Student: The target is a STAS domain-containing protein from Streptosporangium.

Target sequence: MTFRWHHEVRSDVEILRFSGHVGLMATDLVATTVGLAPPRTNRPLVLDLTDMEGWGPDGRAAVVDAVRSLAVHRRVAVCQPRDKLTSWAISHDDPSALMYPDLRAALATLHSSADVESGS

Starting binder: MEIRLTASEDPEDVVERVLSDAVRSVSSRKARRLLRRLRKSKSSPNTKIARIIRFLIENLPDGSITVEFRED

Backbone model:
Amino acid sequence: MTFRWHHEVRSDVEILRFSGHVGLMATDLVATTVGLAPPRTNRPLVLDLTDMEGWGPDGRAAVVDAVRSLAVHRRVAVCQPRDKLTSWAISHDDPSALMYPDLRAALATLHSSADVESGS
Amino acid sequence: MEIRLTASEDPEDVVERVLSDAVRSVSSRKARRLLRRLRKSKSSPNTKIARIIRFLIENLPDGSITVEFRED
């Protein structure tokens, strides 16, 4: 079972794109790596799940927990998996992360919020 | 840069391999010194790997990394 992630840091956004099967162990490493970012920068995080193939054992719970923990300190946007059987919503209990259909939609909203926050 | 990891590997061997690759990928003497200090730390192997990956993301010219993780 293989998990891949692509990790970019741009001046205003940190982007993680997942592919393959997301499991617990790999998610712990990703969450540790993301948590080492300087929290004072308040860089928004985009978790792009659109190309995921499925969940490994406990992988969904691990991602939900990681997103919730990170969202305490940073704005977190999630792009839903394209495959509906893999689809997920964090927020039945806690809507701390915003859900988007794709990376472009997430980036557009994060860019807009960085420019003008009030009144939206 | 691509990093390949397998869950069944000895974590300390993974740290050394990832560190060696990272040292070869950076051009700054200061950057190599910082990476070598990560080897000496008392952190768990998983934490060391994460620190190396974070360092590369912040310091590589293109600012991007791809990681492949296999669970066997």

Tutor: All the structures and effects we discuss are computed predictions, plausible but untested by experiment.

Student: Binder F69 rests on target M25 and A26, and binder E71 pairs its backbone with target M1. Before I order F69->I/E71->M, does it hurt binding?

Tutor: No, it's predicted to be essentially neutral, so the parent sequence stays. I69 keeps those contacts and adds target F3, while M71 leans on M1. Backbone pairing survives, and another sizeable hydrophobic residue seems acceptable at 69.

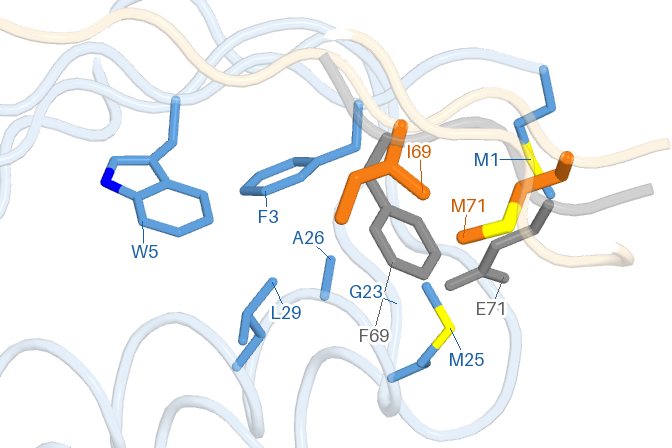
F69->I/E71->M near target M1, F3, M25 and A26, with old side chains gray, new ones orange and target residues blue. Dashes in these pictures mark polar contacts in a single prediction; the description keeps to bonds found in a majority of the models.

Student: Binder V67 lies against target W5. Is V67->A/F69->S, which also changes the ring on M25 and A26, a weaker or stronger partner?

Tutor: Much weaker, the prediction says, with no reliable bound arrangement. Shrinking both side chains probably removes too much hydrophobic surface, though I can't blame either alone.

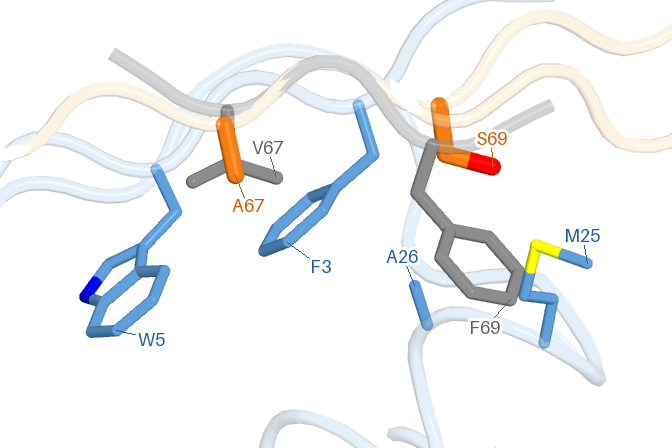
V67->A/F69->S beside target F3, W5, M25 and A26.

Student: On the binder's third helix, A50 touches target T32 and T33, and I57 touches H7 and V9. Binder R54 forms a salt bridge with target E14 but sits near R43. Is A50->V/R54->H/I57->G stronger or weaker than the parent sequence?

Tutor: Stronger, as modelled, and it becomes the parent sequence. V50 also reaches target L36. H54 loses the salt bridge but meets target H7 and hydrogen-bonds to the L36 backbone, while G57 makes little contact. Fuller packing and less charge repulsion may explain the gain.

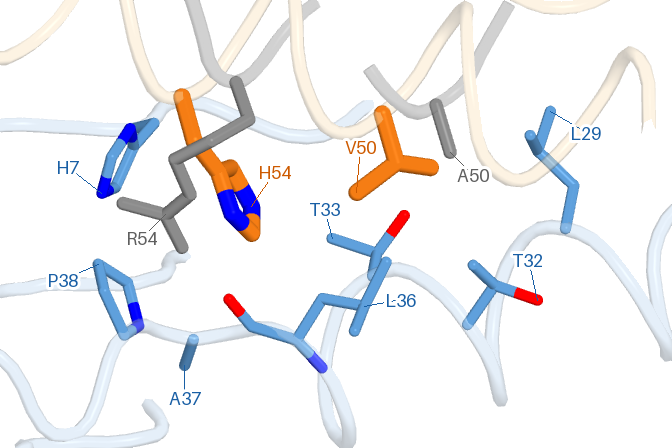
A50->V and R54->H among target H7, T32, T33, L36 and P38.

Student: Binder G57 only grazes target H7 and V9, and V67 still sits on W5. Would G57->V/V67->A hurt binding?

Tutor: No, it's predicted to help, and this variant is now the parent sequence. V57 covers target H7, E8 and V9, while A67 keeps its backbone pairing and contact with W5. Valine plausibly fills the space glycine leaves, but the two effects aren't separated.

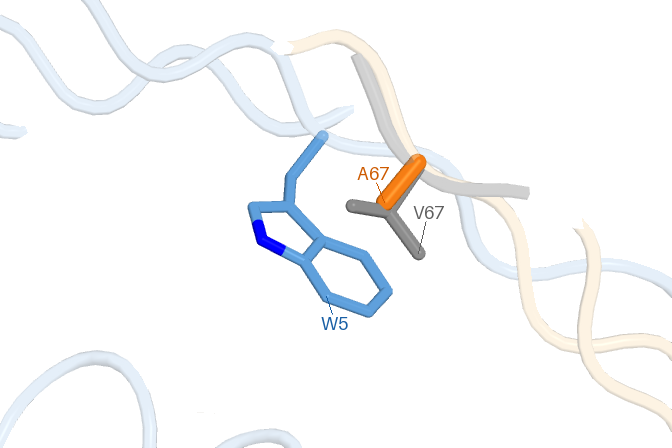
V67->A next to target W5.

Student: Binder L5 skims target W5 and L29, binder A7 touches M25, and V50 meets T32, T33 and L36. Does L5->I/A7->L/V50->I make a weaker or stronger partner?

Tutor: A far weaker one in the prediction. Binder L7 and I50 touch more of the target, but I5 has no lasting contact, and binder F69 leaves target M25 and A26. The added bulk may crowd that ring out of place.

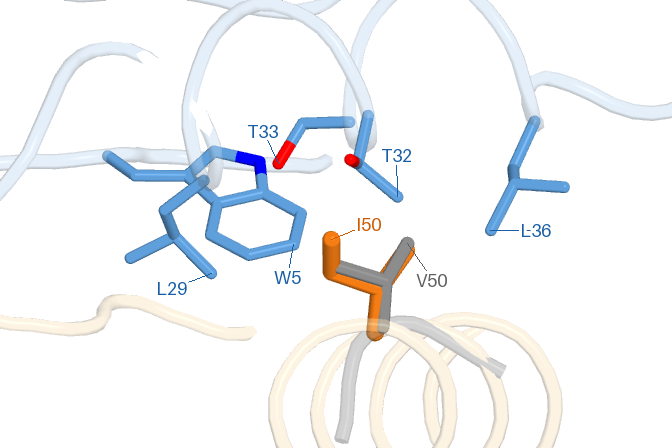
V50->I among target W5, L29, T32, T33 and L36.

Student: Binder E58 and E68 form salt bridges with target R43 and R4, and I65 pairs with target H7. Is E58->V/I65->V/E68->Q stronger or weaker than the parent sequence?

Tutor: Neither, it's computed to be about on par, and isn't kept. V58 loses steady contact, V65 retains the backbone pairing, and Q68 hydrogen-bonds to R4. Neither salt bridge looks essential.

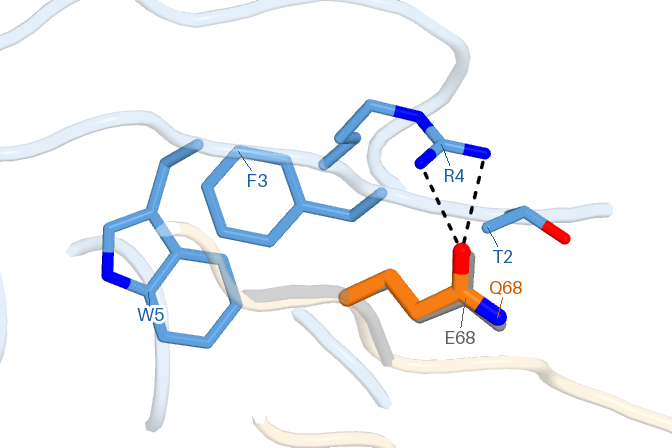
E68->Q beside target T2 and R4.

Student: Binder R70 only brushes target M1 and T2, while I65 holds H7 by its backbone. Before I order I65->V/R70->I, does it cost any binding?

Tutor: No, predicted binding hardly moves. Both positions keep their contacts, probably because one works through its backbone and the other is peripheral.

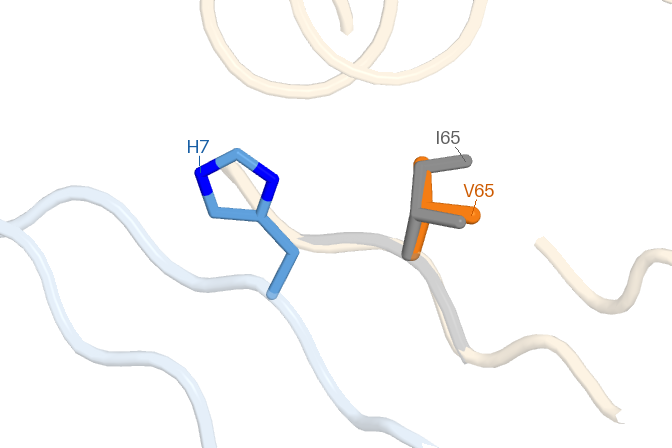
I65->V next to target H7.

Student: Binder V57 covers target H7, E8 and V9, and E58 meets V9 and R43. Is V57->F/E58->W a weaker or stronger partner?

Tutor: Weaker, it appears from the model. F57 touches the same residues, W58 trades its contacts for target E14, and binder G63 loses its backbone bond to V9. Two large rings may pry that end of the pairing apart.

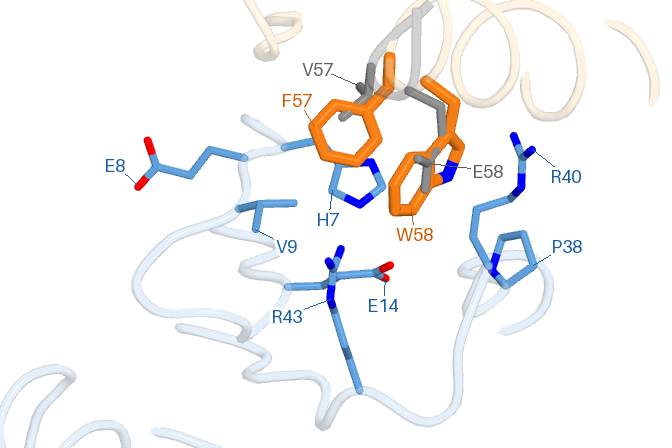
V57->F/E58->W near target H7, E8, V9, E14 and R43.

Student: Binder T66 hydrogen-bonds to target H6, E68 bridges to R4, and F69 lies on M25, A26 and L29. How does T66->W/E68->D/F69->Y compare with the parent sequence?

Tutor: About level in predicted binding. W66 rests against H6, D68 loses the salt bridge, and Y69 keeps the ring's contacts while hydrogen-bonding to the M25 backbone. Small gains and losses may cancel.

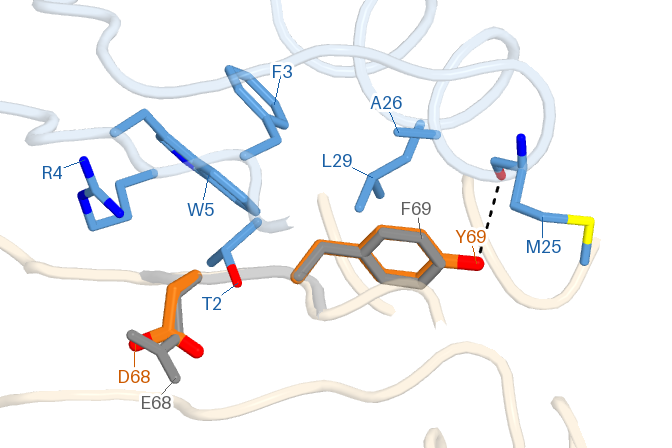
E68->D and F69->Y near target R4, M25, A26 and L29.

Student: Binder H54 bonds to the target's L36 backbone and A67 touches W5. In this parent sequence, E71 bonds to the backbones of target M1, G23 and M25. Would H54->N/A67->R/E71->K hurt?

Tutor: Yes, predicted binding suffers badly, and no trustworthy complex emerges. Arginine may not fit beside W5, and lysine can't accept hydrogen bonds as glutamate's side chain does, but those are inferences.

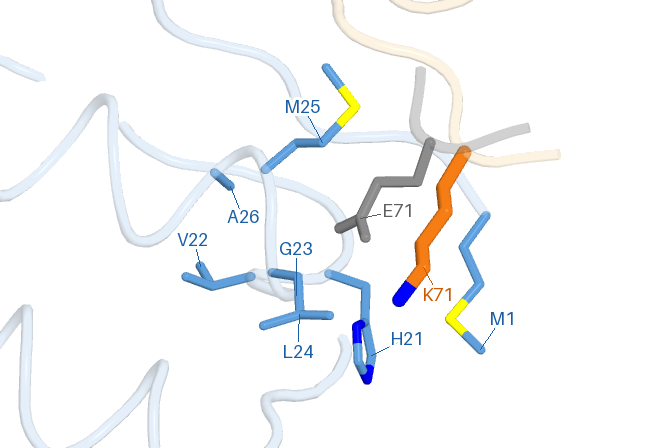
E71->K near target M1, G23 and M25.

Student: Binder E68 pairs with target R4, R70 grazes M1 and T2, and D72 has no regular partner. Does E68->Q/R70->K/D72->N bind more weakly or more strongly?

Tutor: Apparently neither, going by the prediction. Q68 still lies on target T2 and R4, and the other two remain peripheral. Again, the charge at 68 seems dispensable.

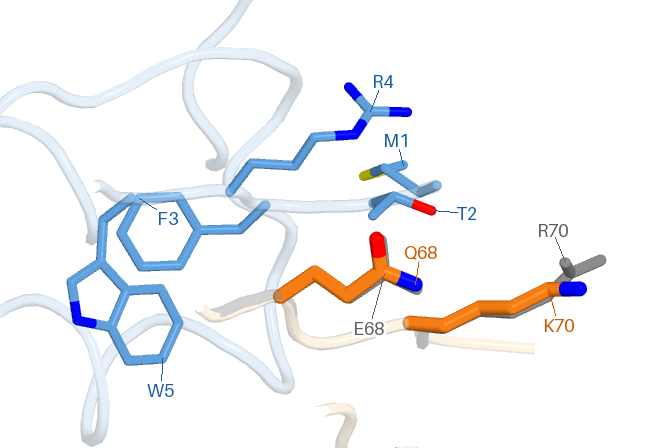
E68->Q and R70->K beside target M1, T2 and R4.

Student: Binder R51 scarcely reaches target L36, while A67 sits against W5. Is R51->F/A67->D stronger or weaker than the parent sequence?

Tutor: Far weaker, as computed, with no dependable placement on the target. I suspect the cost of burying a charge against tryptophan, although F51 could contribute.

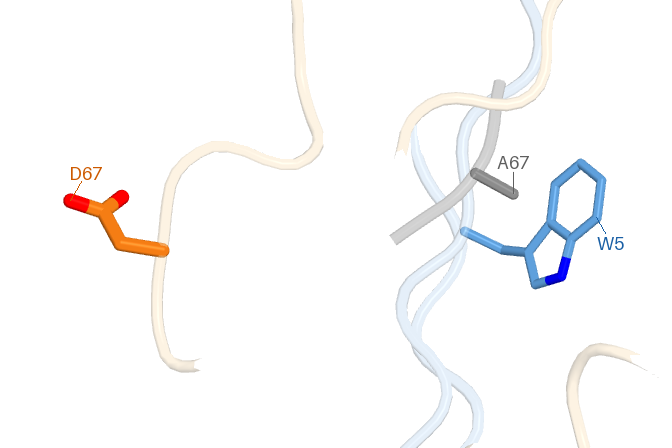
A67->D beside target W5, with the variant laid onto the parent sequence's pose.

Student: Binder N46 hydrogen-bonds to target D28 and touches L29, and E71 holds the G23 and M25 backbones. Before N46->Q/E71->K goes on the order sheet, does it hurt binding?

Tutor: Yes, the predicted loss is large. Q46 keeps L29 but loses D28, and K71 retains only its backbone pairing with target M1. The missing hydrogen bonds are a likely cause, with the blame possibly shared.

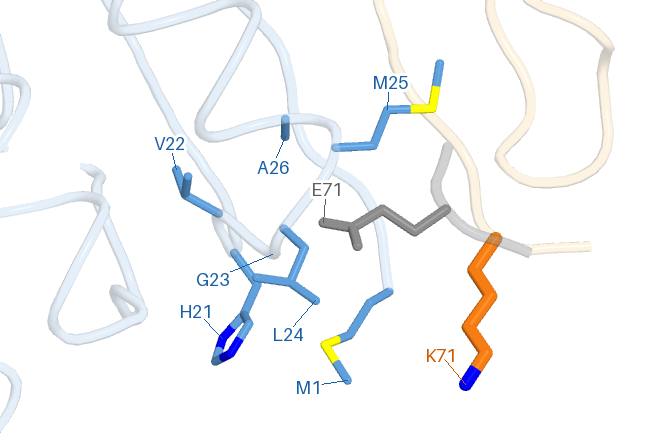
E71->K alongside target M1 and the stretch from H21 to A26.

Student: Binder V50 touches target T32, T33 and L36, F69 covers M25, A26 and L29, and E71 bonds to G23 and M25. Is V50->A/F69->A/E71->Y a weaker or stronger partner?

Tutor: Much weaker, the model suggests. A50 no longer reaches L36, A69 keeps only its backbone pairing, and Y71 touches the target without those two hydrogen bonds. Strand pairing apparently needs side-chain support.

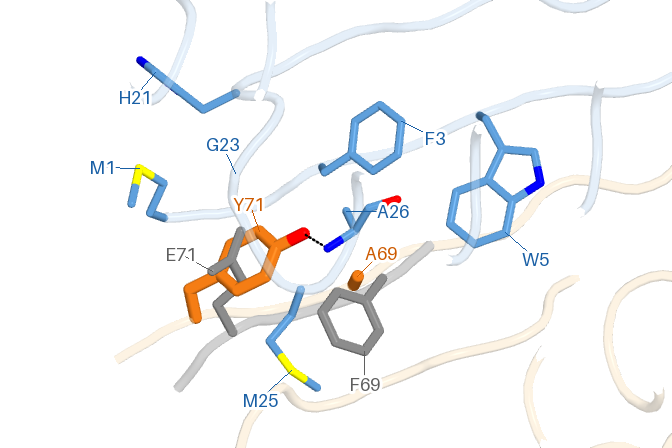
F69->A and E71->Y near target M1, F3, G23, M25 and A26.

Student: Binder G63, I65 and A67 pair their backbones with target V9, H7 and W5. Is G63->L/I65->V/A67->V stronger or weaker than the parent sequence?

Tutor: Weaker, by prediction. V65 and V67 stay paired, but L63 loses the bond to V9. Since both valines appear in designs that hold up, I suspect the loop needs glycine's flexibility, though V67 may contribute.

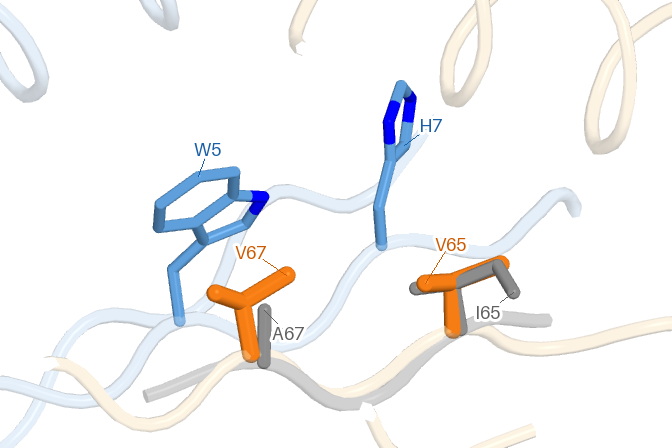
I65->V and A67->V beside target W5 and H7.

Student: Binder V57 lies on target H7 through V9, T66 bonds to H6, and F69 covers M25, A26 and L29. Would V57->Y/T66->W/F69->N hurt binding?

Tutor: Yes, it's expected to suffer severely, and no convincing complex forms. W66 is tolerated in an earlier variant, so the likelier causes are a polar residue on the hydrophobic patch and a large ring at 57.

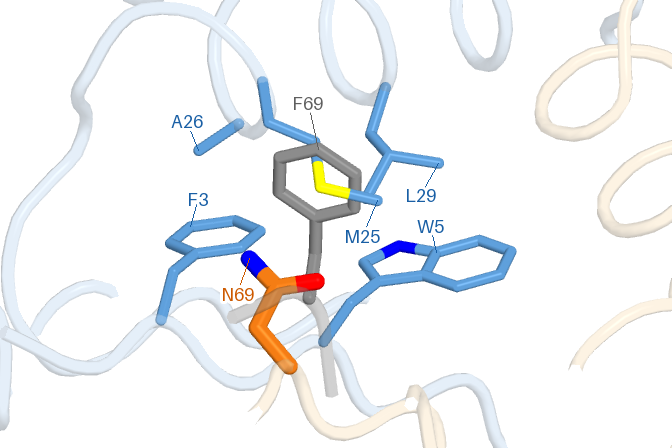
F69->N among target F3, W5, M25, A26 and L29.

Student: Binder N46 bonds to target D28, and E71 to the G23 and M25 backbones. Does N46->I/E71->Q make a weaker or stronger partner?

Tutor: Apparently neither, as modelled. I46 nestles against target D28, L29 and T32, while Q71 bonds to the H21 and G23 backbones. Packing may replace the bond at 46, and glutamine seems to hold the target loop where lysine doesn't.

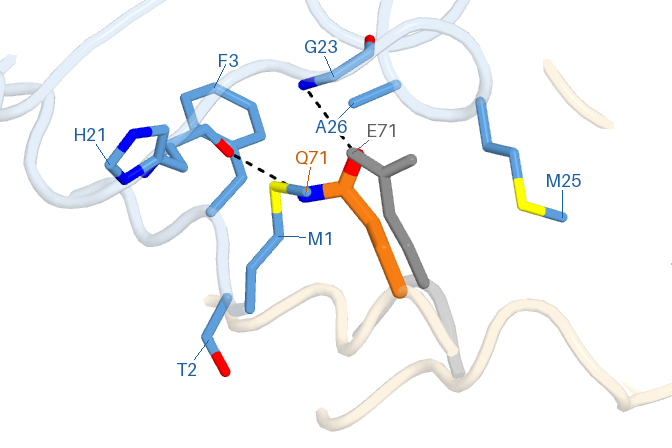
E71->Q near target M1, H21, G23 and M25.

Student: Binder V57 contacts target H7, E8 and V9, and E68 bridges to R4. How does V57->L/E68->R compare with the parent sequence?

Tutor: About on par in the prediction. L57 keeps H7 and V9, while R68 touches R4 despite their like charges. The contacts don't explain why that costs so little.

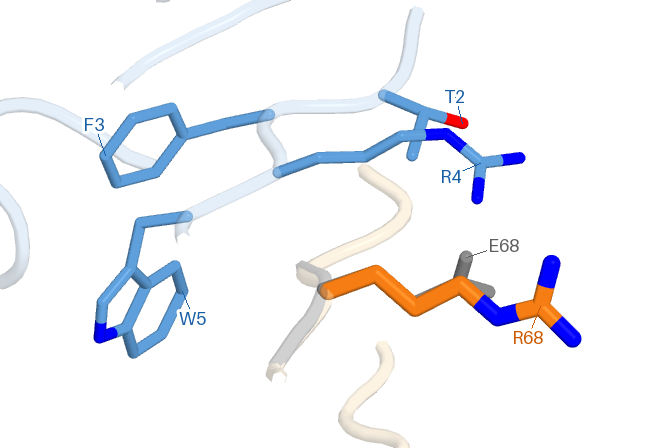
E68->R beside target T2 and R4.

Student: Binder H54 meets target H7, L36 and A37, F69 covers M25, A26 and L29, and R70 skims M1 and T2. Before I order H54->R/F69->L/R70->V, does it hurt?

Tutor: Yes, predicted binding suffers. R54 gains a salt bridge to target E14, but loses the L36 backbone bond and approaches target R74. L69 covers only A26, and V70 stays peripheral. The changes at 54 and 69 could both matter.

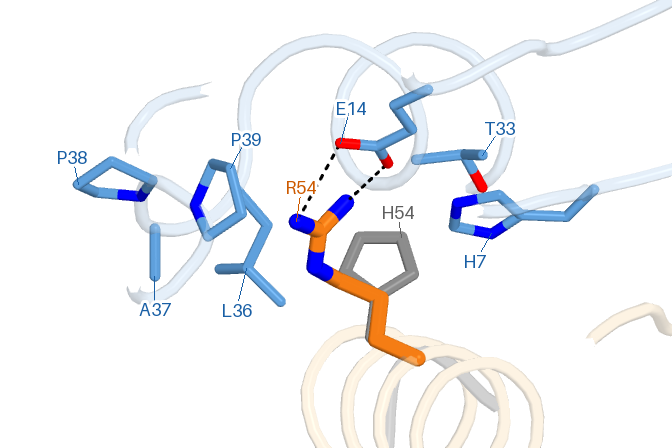
H54->R near target H7, E14, L36 and A37.

Student: Which design comes out best overall?

Tutor: The one carrying A50->V/R54->H/I57->V/V67->A, which is predicted to bind far better than the starting design.

Its sequence: MEIRLTASEDPEDVVERVLSDAVRSVSSRKARRLLRRLRKSKSSPNTKIVRIIHFLVENLPDGSITAEFRED

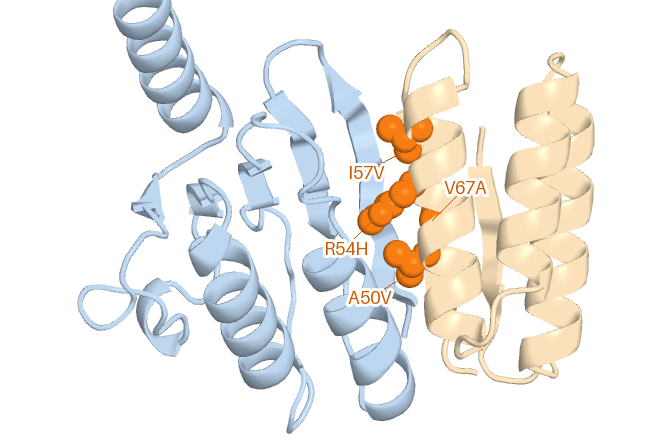
The final complex, with the target pale blue, the binder pale orange and side chains that differ from the start as orange spheres.

Student: So what does this target want from a binder?

Tutor: The predictions favor a strand running along the target's first residues, with binder positions 63, 65, 67, 69 and 71 pairing with target V9, H7, W5, F3 and M1. They favor glycine at 63, a small nonpolar residue at 67, a substantial hydrophobic side chain such as phenylalanine or tyrosine at 69, and glutamate or glutamine at 71. On the binder's helix, the preferred combination is valine at 50 against target T32, T33 and L36, histidine at 54 by the L36 backbone, and a modest aliphatic residue at 57 over H7 and V9.

Binder positions 68 and 70 look permissive. The predictions argue against a charge at 67, a small or polar residue at 69, lysine at 71, large rings at 57 and 58, and extra bulk at 7 and 50 together. These warnings all come from combined mutations, so each one's share remains uncertain.